# Editing a minibinder against a Ruminiclostridium peptidase

The surface this binder covers is mostly loops, bordered by helices, and it mixes nonpolar side chains with exposed backbone and charged groups. It belongs to the peptidase M15B and M15C DD-carboxypeptidase VanY/endolysin from Ruminiclostridium.

Target sequence, possibly one domain of the protein: MPSVKFKYPDEKSVYPKLISAVNALCIAMGKSCTCTSGYRSLEKQKIINAQKLAERKDNYQKPNGAVYNKQGQCIAAEYGKSNHCYCIAMDISDGWFKALTNKEIEKFGLVKPMSYEPWHVQLIEHTGLTLAQKIALKESVLGIKRS

Starting binder sequence: MIKLLKKLMLAYYRQDKKEQAKVMKRIRREVSKELKKEVNEALNYIDNGYPQEAENKVGEIKEKDEKLQ

Predicted starting complex, target first:
């Protein structure tokens, strides 16, 4: 069966309904795909942000972790703001996936919230979650119970 | 108000500029005094093409709205 495959095993901790929705899309298209970025721990986010900071000498980093280029554009997210950190986002690298529009994927409950990131996909139902809701989803996926 | 903000985000994702404008007008007309500053920040993120920041702001507005009840 066509399905999403995870490039990095430590990133497999993704909300099951999101994985199921992407698998349904893969089945409908008759094509498998590759998730190149799934769950992103704080440790991994810090590594990514350090790499972005180092790409150019005039890039700069704010105390919240966000990295900017000299034009003031954010090129790496503030720590704790990425939906990857809450297990509710995936980046899918396949050209056929990147070419799909929001109109084409919405019947699977999927959305690409950023037109400039055609690889990044989330569930429509996760639009506008509170931080508490995102934390609860992360804890559910990772198997962490907090009272 | 949260329903209208989510409707705006969905119109943005669909690149439906007419629906975006219609929903933004309703949001500006209907926003409470207590939420106006935060809602305007979300609208500014949409206007400037920052949908992830806008979505995060909607979540923050939802938390604030729940506290005001």
């Amino acid at each position: 069966m066509p399905s999403v495959k995870f490039k990095y095993p430590d990133e497999k901790s993704v909300y099951p309904k999101l994985i199921s929705a992407v698998n349904a899309l893969c089945i409908a298209m008759g094509k498998s795909c590759t998730c190149t970025s799934g769950y992103r721990s704080l440790e991994k986010q810090k590594i990514i942000n350090a790499q972005k900071l180092a790409e150019r000498k005039d890039n700069y980093q704010k105390p919240n972790g966000a990295v900017y280029n000299k034009q003031g554009q954010c090129i790496a997210a503030e720590y704790g703001k990425s939906n990857h950190c809450y297990c509710i986002a995936m980046d899918i690298s396949d050209g056929w996936f990147k070419a799909l529009t929001n109109k084409e994927i919405e019947k699977f409950g999927l959305v690409k919230p950023m037109s400039y990131e055609p690889w990044h996909v989330q569930l429509i139902e996760h639009t506008g979650l509170t931080l508490a809701q995102k934390i609860a989803l992360k804890e559910s996926v990772l198997g962490i119970k907090r009272s | 108000m949260i329903k209208l903000l989510k409707k705006l985000m969905l119109a943005y994702y669909r690149q439906d500029k007419k629906e975006q404008a219609k929903v933004m007008k309703r949001i500006r007309r209907e926003v409470s005094k207590e939420l106006k500053k935060e809602v305007n920040e979300a609208l500014n993120y949409i206007d400037n093409g920052y949908p992830q920041e806008a979505e995060n702001k909607v979540g923050e507005i939802k938390e604030k709205d729940e506290k005001l009840q």

The 69-residue minibinder meets the target through helices 1 and 4. Each trial makes one edit to the parent sequence, meaning the best binder so far. All structures and binding effects here are model predictions, and experiments might show something different.

## Trial 1

Binder E63, in helix 4, rests against target T130 and hydrogen-bonds to the backbone of target L131. Where does E to L at position 63 belong: stronger binder, weaker binder, or no change?

Result: A much weaker binder, as predicted. The variant has no reliable bound pose. Leucine cannot make glutamate's side-chain hydrogen bond, which may contribute.

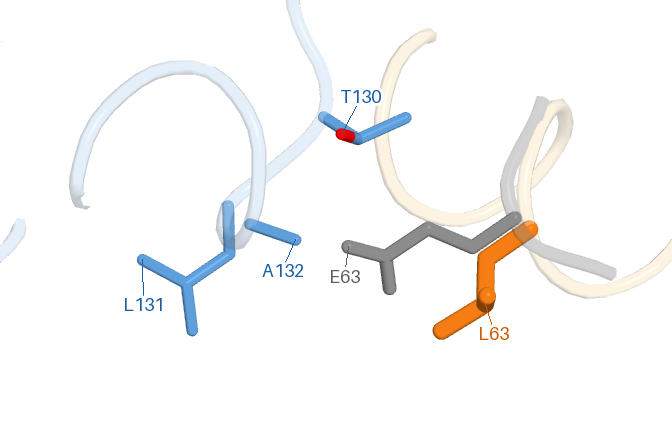
E to L at position 63 beside target T130, L131 and A132, with the old side chain gray, the new one orange and target residues blue. In every panel, a dashed line is a polar contact in that particular model; the text counts only contacts that most of the models share.

## Trial 2

Binder Q52, in helix 4, lies against target M114. True or false: with Q to H at position 52, the binder holds less tightly than the parent sequence?

Result: False; it is predicted to bind more tightly. H52 keeps the M114 contact and adds a hydrogen bond to the backbone of target K81. That gain seems to outweigh the loss of binder E55's hydrogen bond to the target G128 backbone. H52 is carried forward.

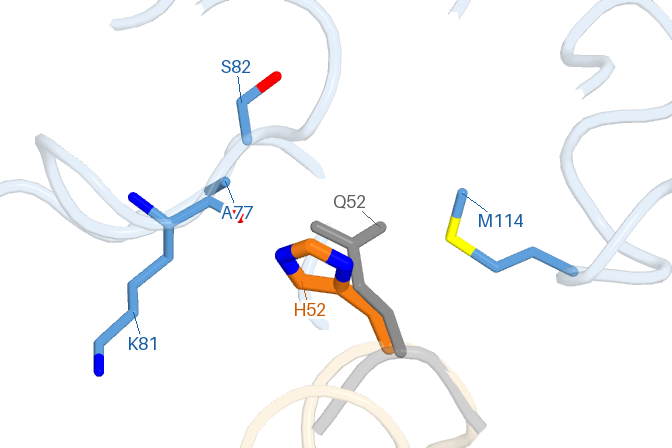
Q to H at position 52, with target A77, K81, S82 and M114.

## Trial 3

Binder E53, in helix 4, only grazes target C74. Is E to A at position 53 harmful or helpful?

Result: Very harmful, the prediction suggests. A53 makes no lasting target contact, but losing so faint a touch does not explain so large a drop.

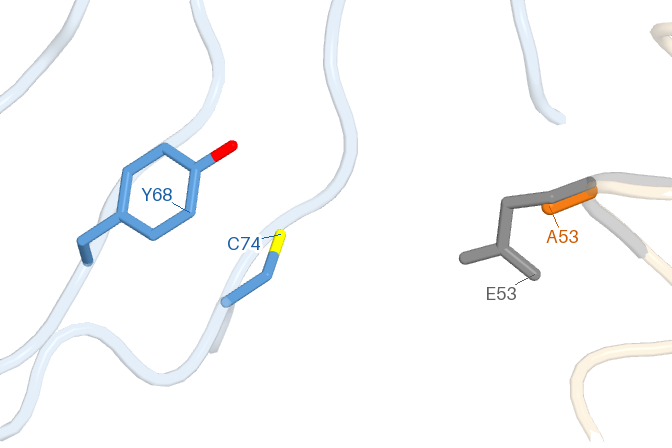
E to A at position 53, with target Y68 and C74.

## Trial 4

In the current parent sequence, binder E63 simply rests on target T130. What happens to binding with E to H at position 63?

Result: Predicted binding deteriorates sharply, and the binder's placement becomes uncertain. Histidine, like leucine, removes the negative charge, so glutamate's charge or shape may matter.

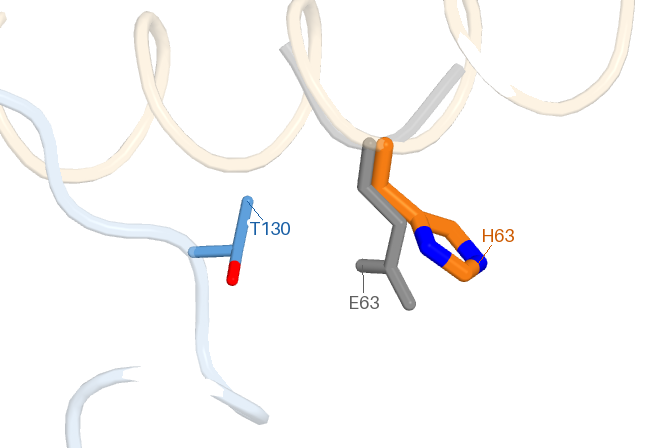
E to H at position 63, overlaid on the parent's pose beside target T130.

## Trial 5

Binder V58, in helix 4, sits against target G128. How does V to F at position 58 stack up against the parent sequence?

Result: Far behind it in computed binding. F58 still meets G128, but binder Y13, P51 and E60 lose their contacts with target T127, Y116 and K81, respectively. The larger ring probably shifts the binder on the surface.

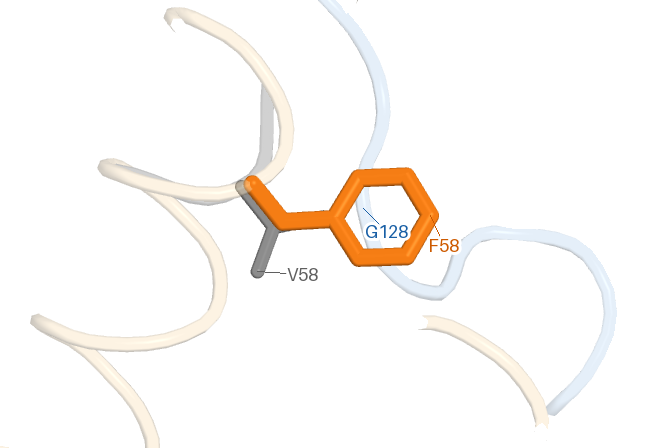
V to F at position 58, with target G128.

## Trial 6

Binder R14, in helix 1, forms a salt bridge with target E106. Is R to L at position 14 worth pursuing?

Result: No, it is predicted to bind far worse. No dependable pose emerges, plausibly because uncharged leucine leaves E106 without its positive partner.

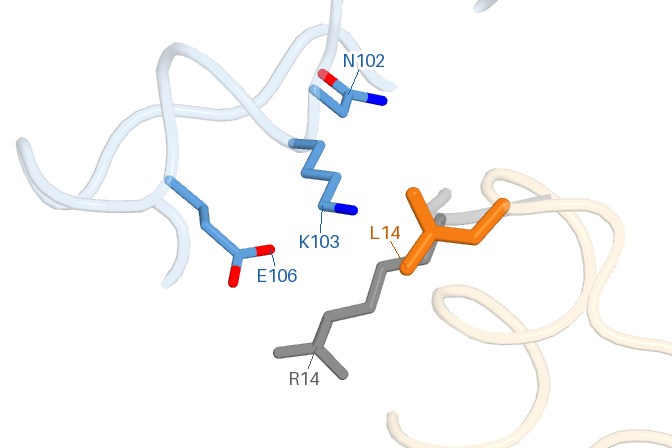
R to L at position 14, overlaid on the parent's pose beside target N102, K103 and E106.

## Trial 7

Binder N56, in helix 4, touches target K81 and hydrogen-bonds to target K134. Does N to D at position 56 give a stronger binder, a weaker binder, or no change?

Result: A far weaker binder in the model, with no settled pose. An acid near two lysines looks attractive, so simple charge pairing does not explain this. The site may need the neutral amide, which can donate hydrogen bonds and sheds water more easily.

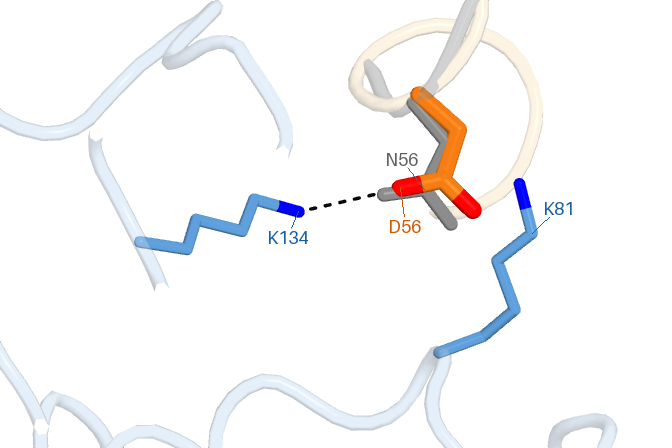
N to D at position 56, with target K81 and K134.

## Trial 8

Binder Q15, in a loop, brushes target S115. True or false: Q to I at position 15 loosens binding relative to the parent sequence?

Result: True, it is expected to bind less tightly. I15 has no stable target contact. A branched, nonpolar side chain may suit this loop less well.

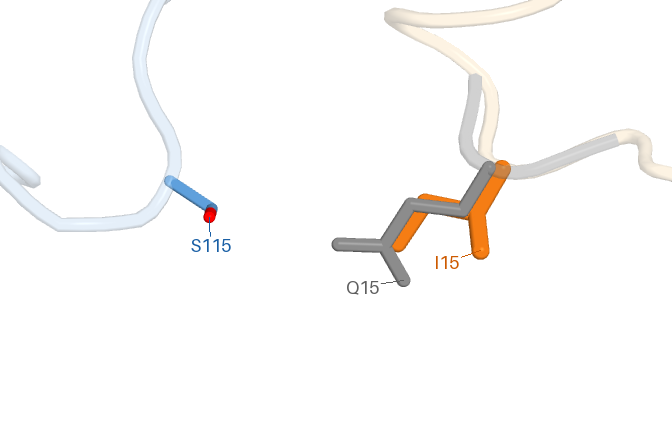
Q to I at position 15, with target S115.

## Trial 9

Binder Y12, in helix 1, just reaches target P113. Is Y to L at position 12 harmful or helpful?

Result: Neither, going by the prediction. L12 makes no consistent target contact, suggesting that the ring's light touch adds little. The parent sequence keeps Y12.

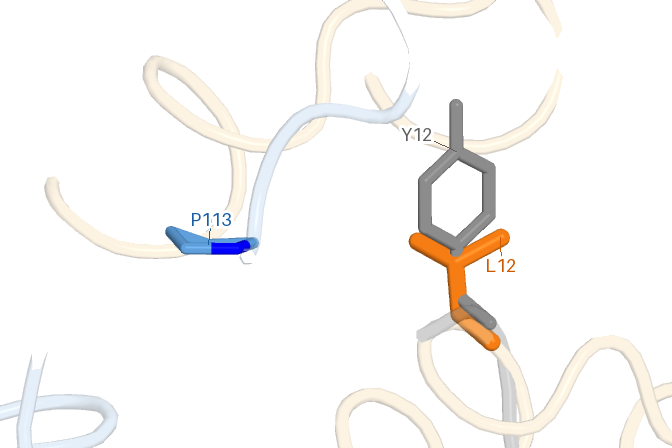
Y to L at position 12, with target P113.

## Trial 10

Binder P51, in helix 4, nestles against target P113, M114 and Y116. What happens to binding with P to H at position 51?

Result: Modelled binding deteriorates greatly, and the binder cannot be placed reliably. Compact proline probably fits this largely nonpolar patch better than a bigger, polar ring.

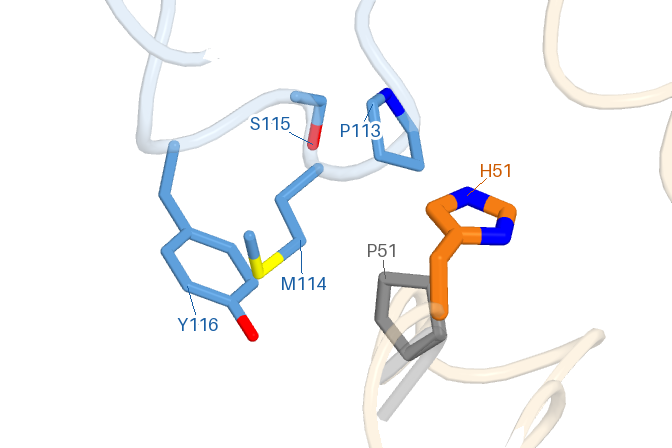
P to H at position 51, with target P113, M114, S115 and Y116.

## Trial 11

Binder Y13, in helix 1, contacts target V111, P113 and T127, while its backbone hydrogen-bonds to target N102. How does Y to L at position 13 compare with the parent sequence?

Result: Far behind it in predicted binding, with no clear bound arrangement. Leucine retains the backbone groups but probably cannot span the surface that tyrosine covers.

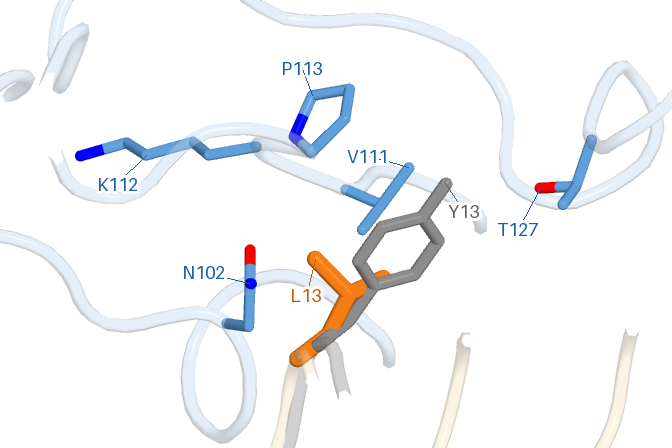
Y to L at position 13, overlaid on the parent's pose beside target N102, V111, P113 and T127.

## Trial 12

Binder H52 touches target M114 and hydrogen-bonds to the target K81 backbone. Is H to L at position 52 worth pursuing?

Result: No, computed binding is far worse. L52 keeps the M114 contact but loses the hydrogen bond, and binder E63 regaining its bond to the target L131 backbone does not compensate. Glutamine, histidine and leucine all reach M114, so histidine's advantage likely comes from the K81 bond.

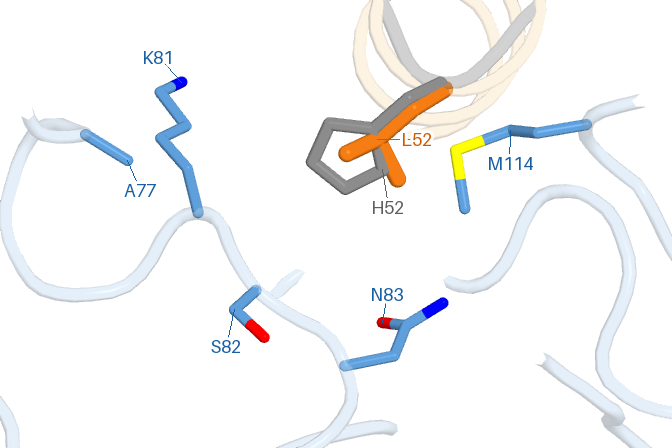
H to L at position 52, with target A77, K81, S82, N83 and M114.

## Trial 13

Binder K6, in helix 1, skims target T127 and G128. Which bin fits K to R at position 6: stronger binder, weaker binder, or no change?

Result: Essentially no predicted change. R6 gains a hydrogen bond to the T127 backbone, which may merely replace one with water. The parent sequence keeps K6.

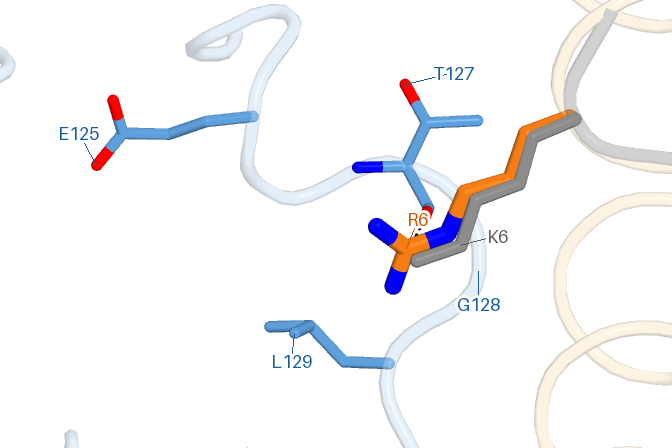
K to R at position 6, with target E125, T127, G128 and L129.

## Trial 14

Binder E63 leans on target T130. True or false: with E to P at position 63, the binder holds less tightly than the parent sequence?

Result: True, much less tightly in the prediction, and its pose is unresolved. Proline may distort helix 4, but leucine and histidine also fare badly, so losing glutamate is the likelier common cause.

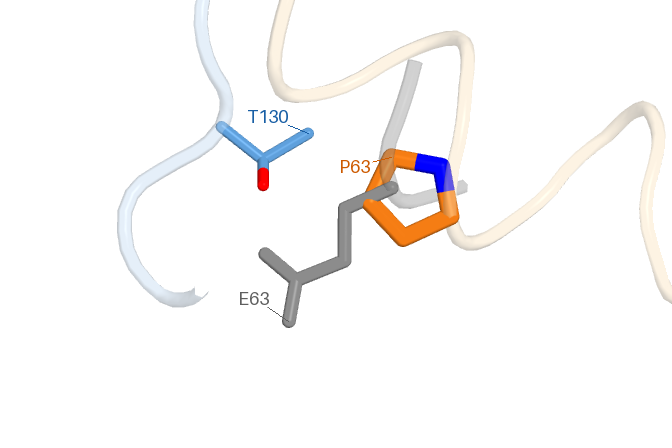
E to P at position 63, with target T130.

## Trial 15

Binder P51 meets target P113, M114 and Y116. Is P to Y at position 51 harmful or helpful?

Result: Very harmful in the model, which finds no convincing pose. Tyrosine, like histidine, may be too bulky, and neither supplies proline's rigidity at the start of helix 4.

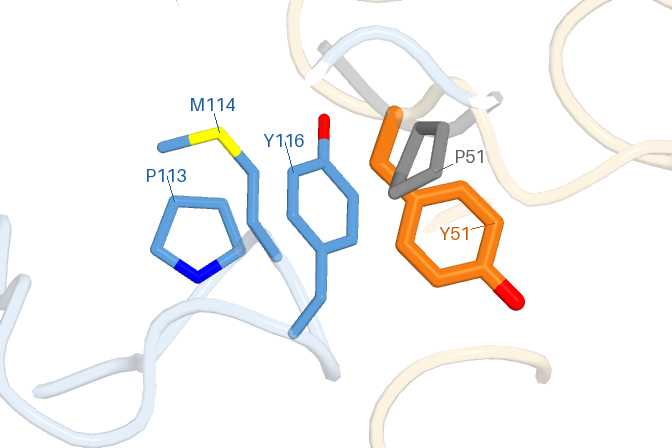
P to Y at position 51, with target P113, M114 and Y116.

## Trial 16

Binder E53 has only a glancing contact with target C74. What happens to binding with E to M at position 53?

Result: Predicted binding falls steeply, leaving the pose in doubt. Both short alanine and long methionine do poorly, which hints at a role for the charge that direct contacts do not reveal.

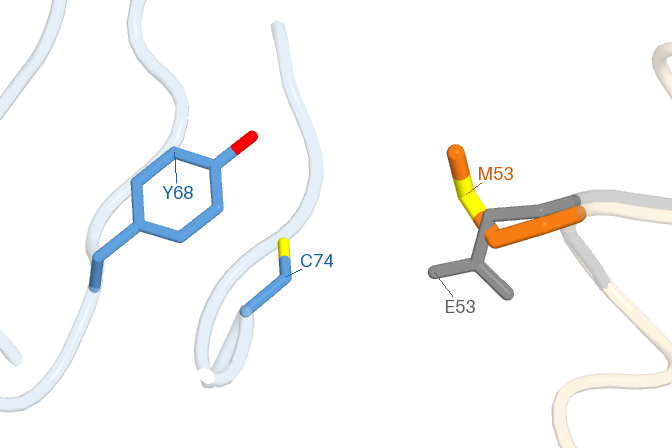
E to M at position 53, with target Y68 and C74.

## Trial 17

Binder Y50, in the loop before helix 4, lightly brushes target Q71, G72, Q73 and C74. How does Y to H at position 50 stack up against the parent sequence?

Result: Ahead of it in predicted binding. H50 has no persistent target contact, so no new interaction explains the gain. A smaller ring might let its neighbors settle more easily. H50 is carried forward alongside H52.

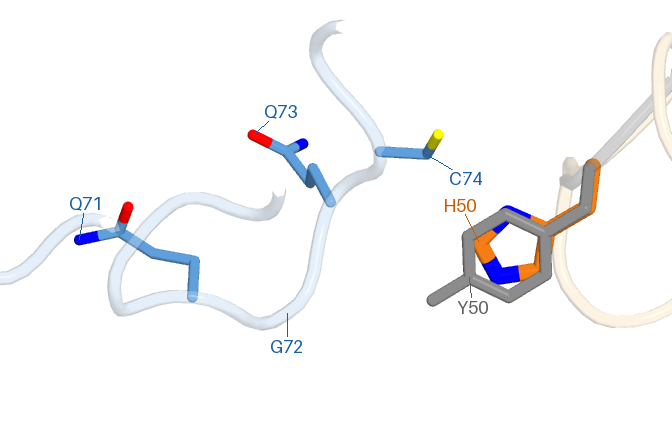
Y to H at position 50, with target Q71, G72, Q73 and C74.

## Trial 18

Binder G59, in helix 4, sits just within reach of target G128, L129 and T130. Is G to F at position 59 worth pursuing?

Result: No, it is expected to bind far worse, and no trustworthy pose appears. Glycine probably lets the helix approach this target loop closely, leaving no room for a ring.

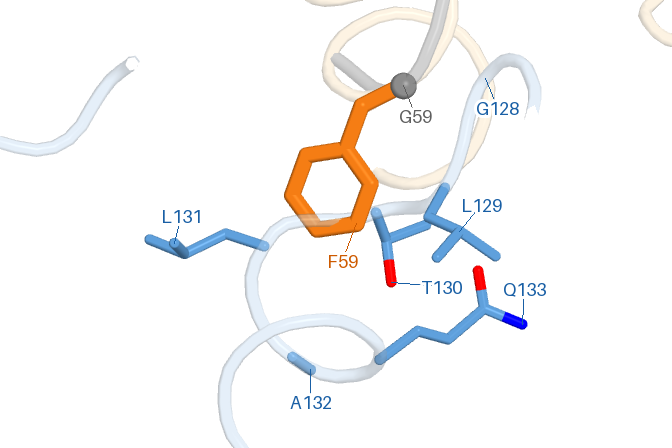
G to F at position 59, overlaid on the parent's pose beside target G128 through Q133.

## Trial 19

Binder N56 lies against target K81 and hydrogen-bonds to target K134. Does N to L at position 56 make a stronger binder, a weaker binder, or no change?

Result: A much weaker binder by prediction, without a well-defined pose. Leucine's side chain cannot form the hydrogen bond. Together with the aspartate result, this suggests a need for a polar but neutral group.

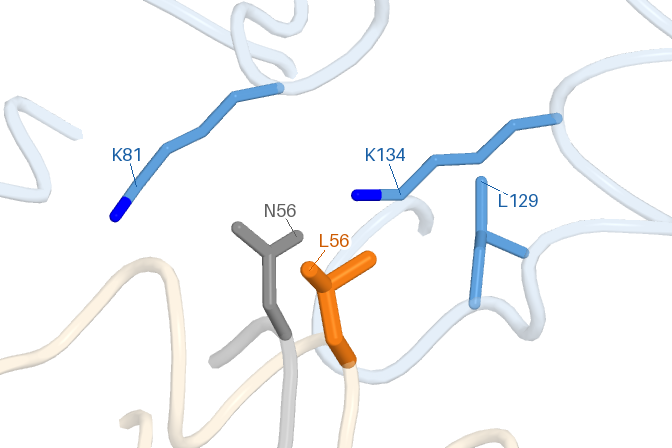
N to L at position 56, with target K81, L129 and K134.

## What the target wants

The best design carries Q to H at position 52 and Y to H at position 50, and is predicted to bind far better than the start.

Final sequence: MIKLLKKLMLAYYRQDKKEQAKVMKRIRREVSKELKKEVNEALNYIDNGHPHEAENKVGEIKEKDEKLQ

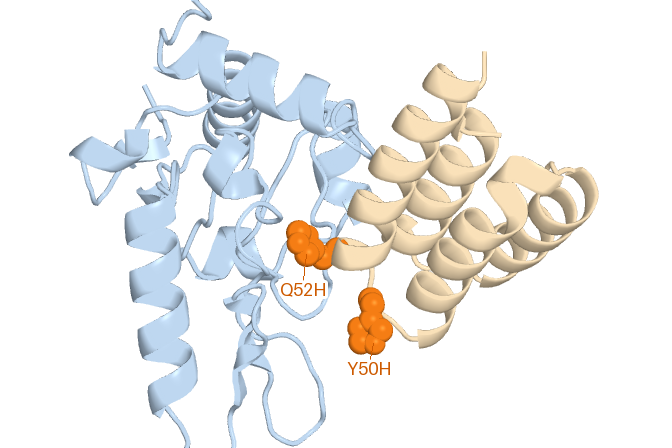
The final complex, with the target pale blue, the binder pale orange and side chains that differ from the start as orange spheres.

The predictions favor a binder that covers the target's V111 to Y116 stretch with a broad aromatic Y13 and a compact P51. Around these, they favor specific polar partners: binder H52 for the target K81 backbone, neutral N56 for target K134, and positive R14 for target E106. Binder M9, E55, E60 and K62 also make contacts, including E60's salt bridge to target K81, but remain untested.

Along the target's G128 to T130 loop, the predictions favor keeping binder V58 and G59 small and retaining E63. They also prefer binder H50, E53 and Q15, despite little direct contact, while leucine at 12 and arginine at 6 make little difference. They argue against bulky rings at 51, 58 and 59, leucine at 13, 52 and 56, an acid at 56, and removing the charges at 14, 53 and 63.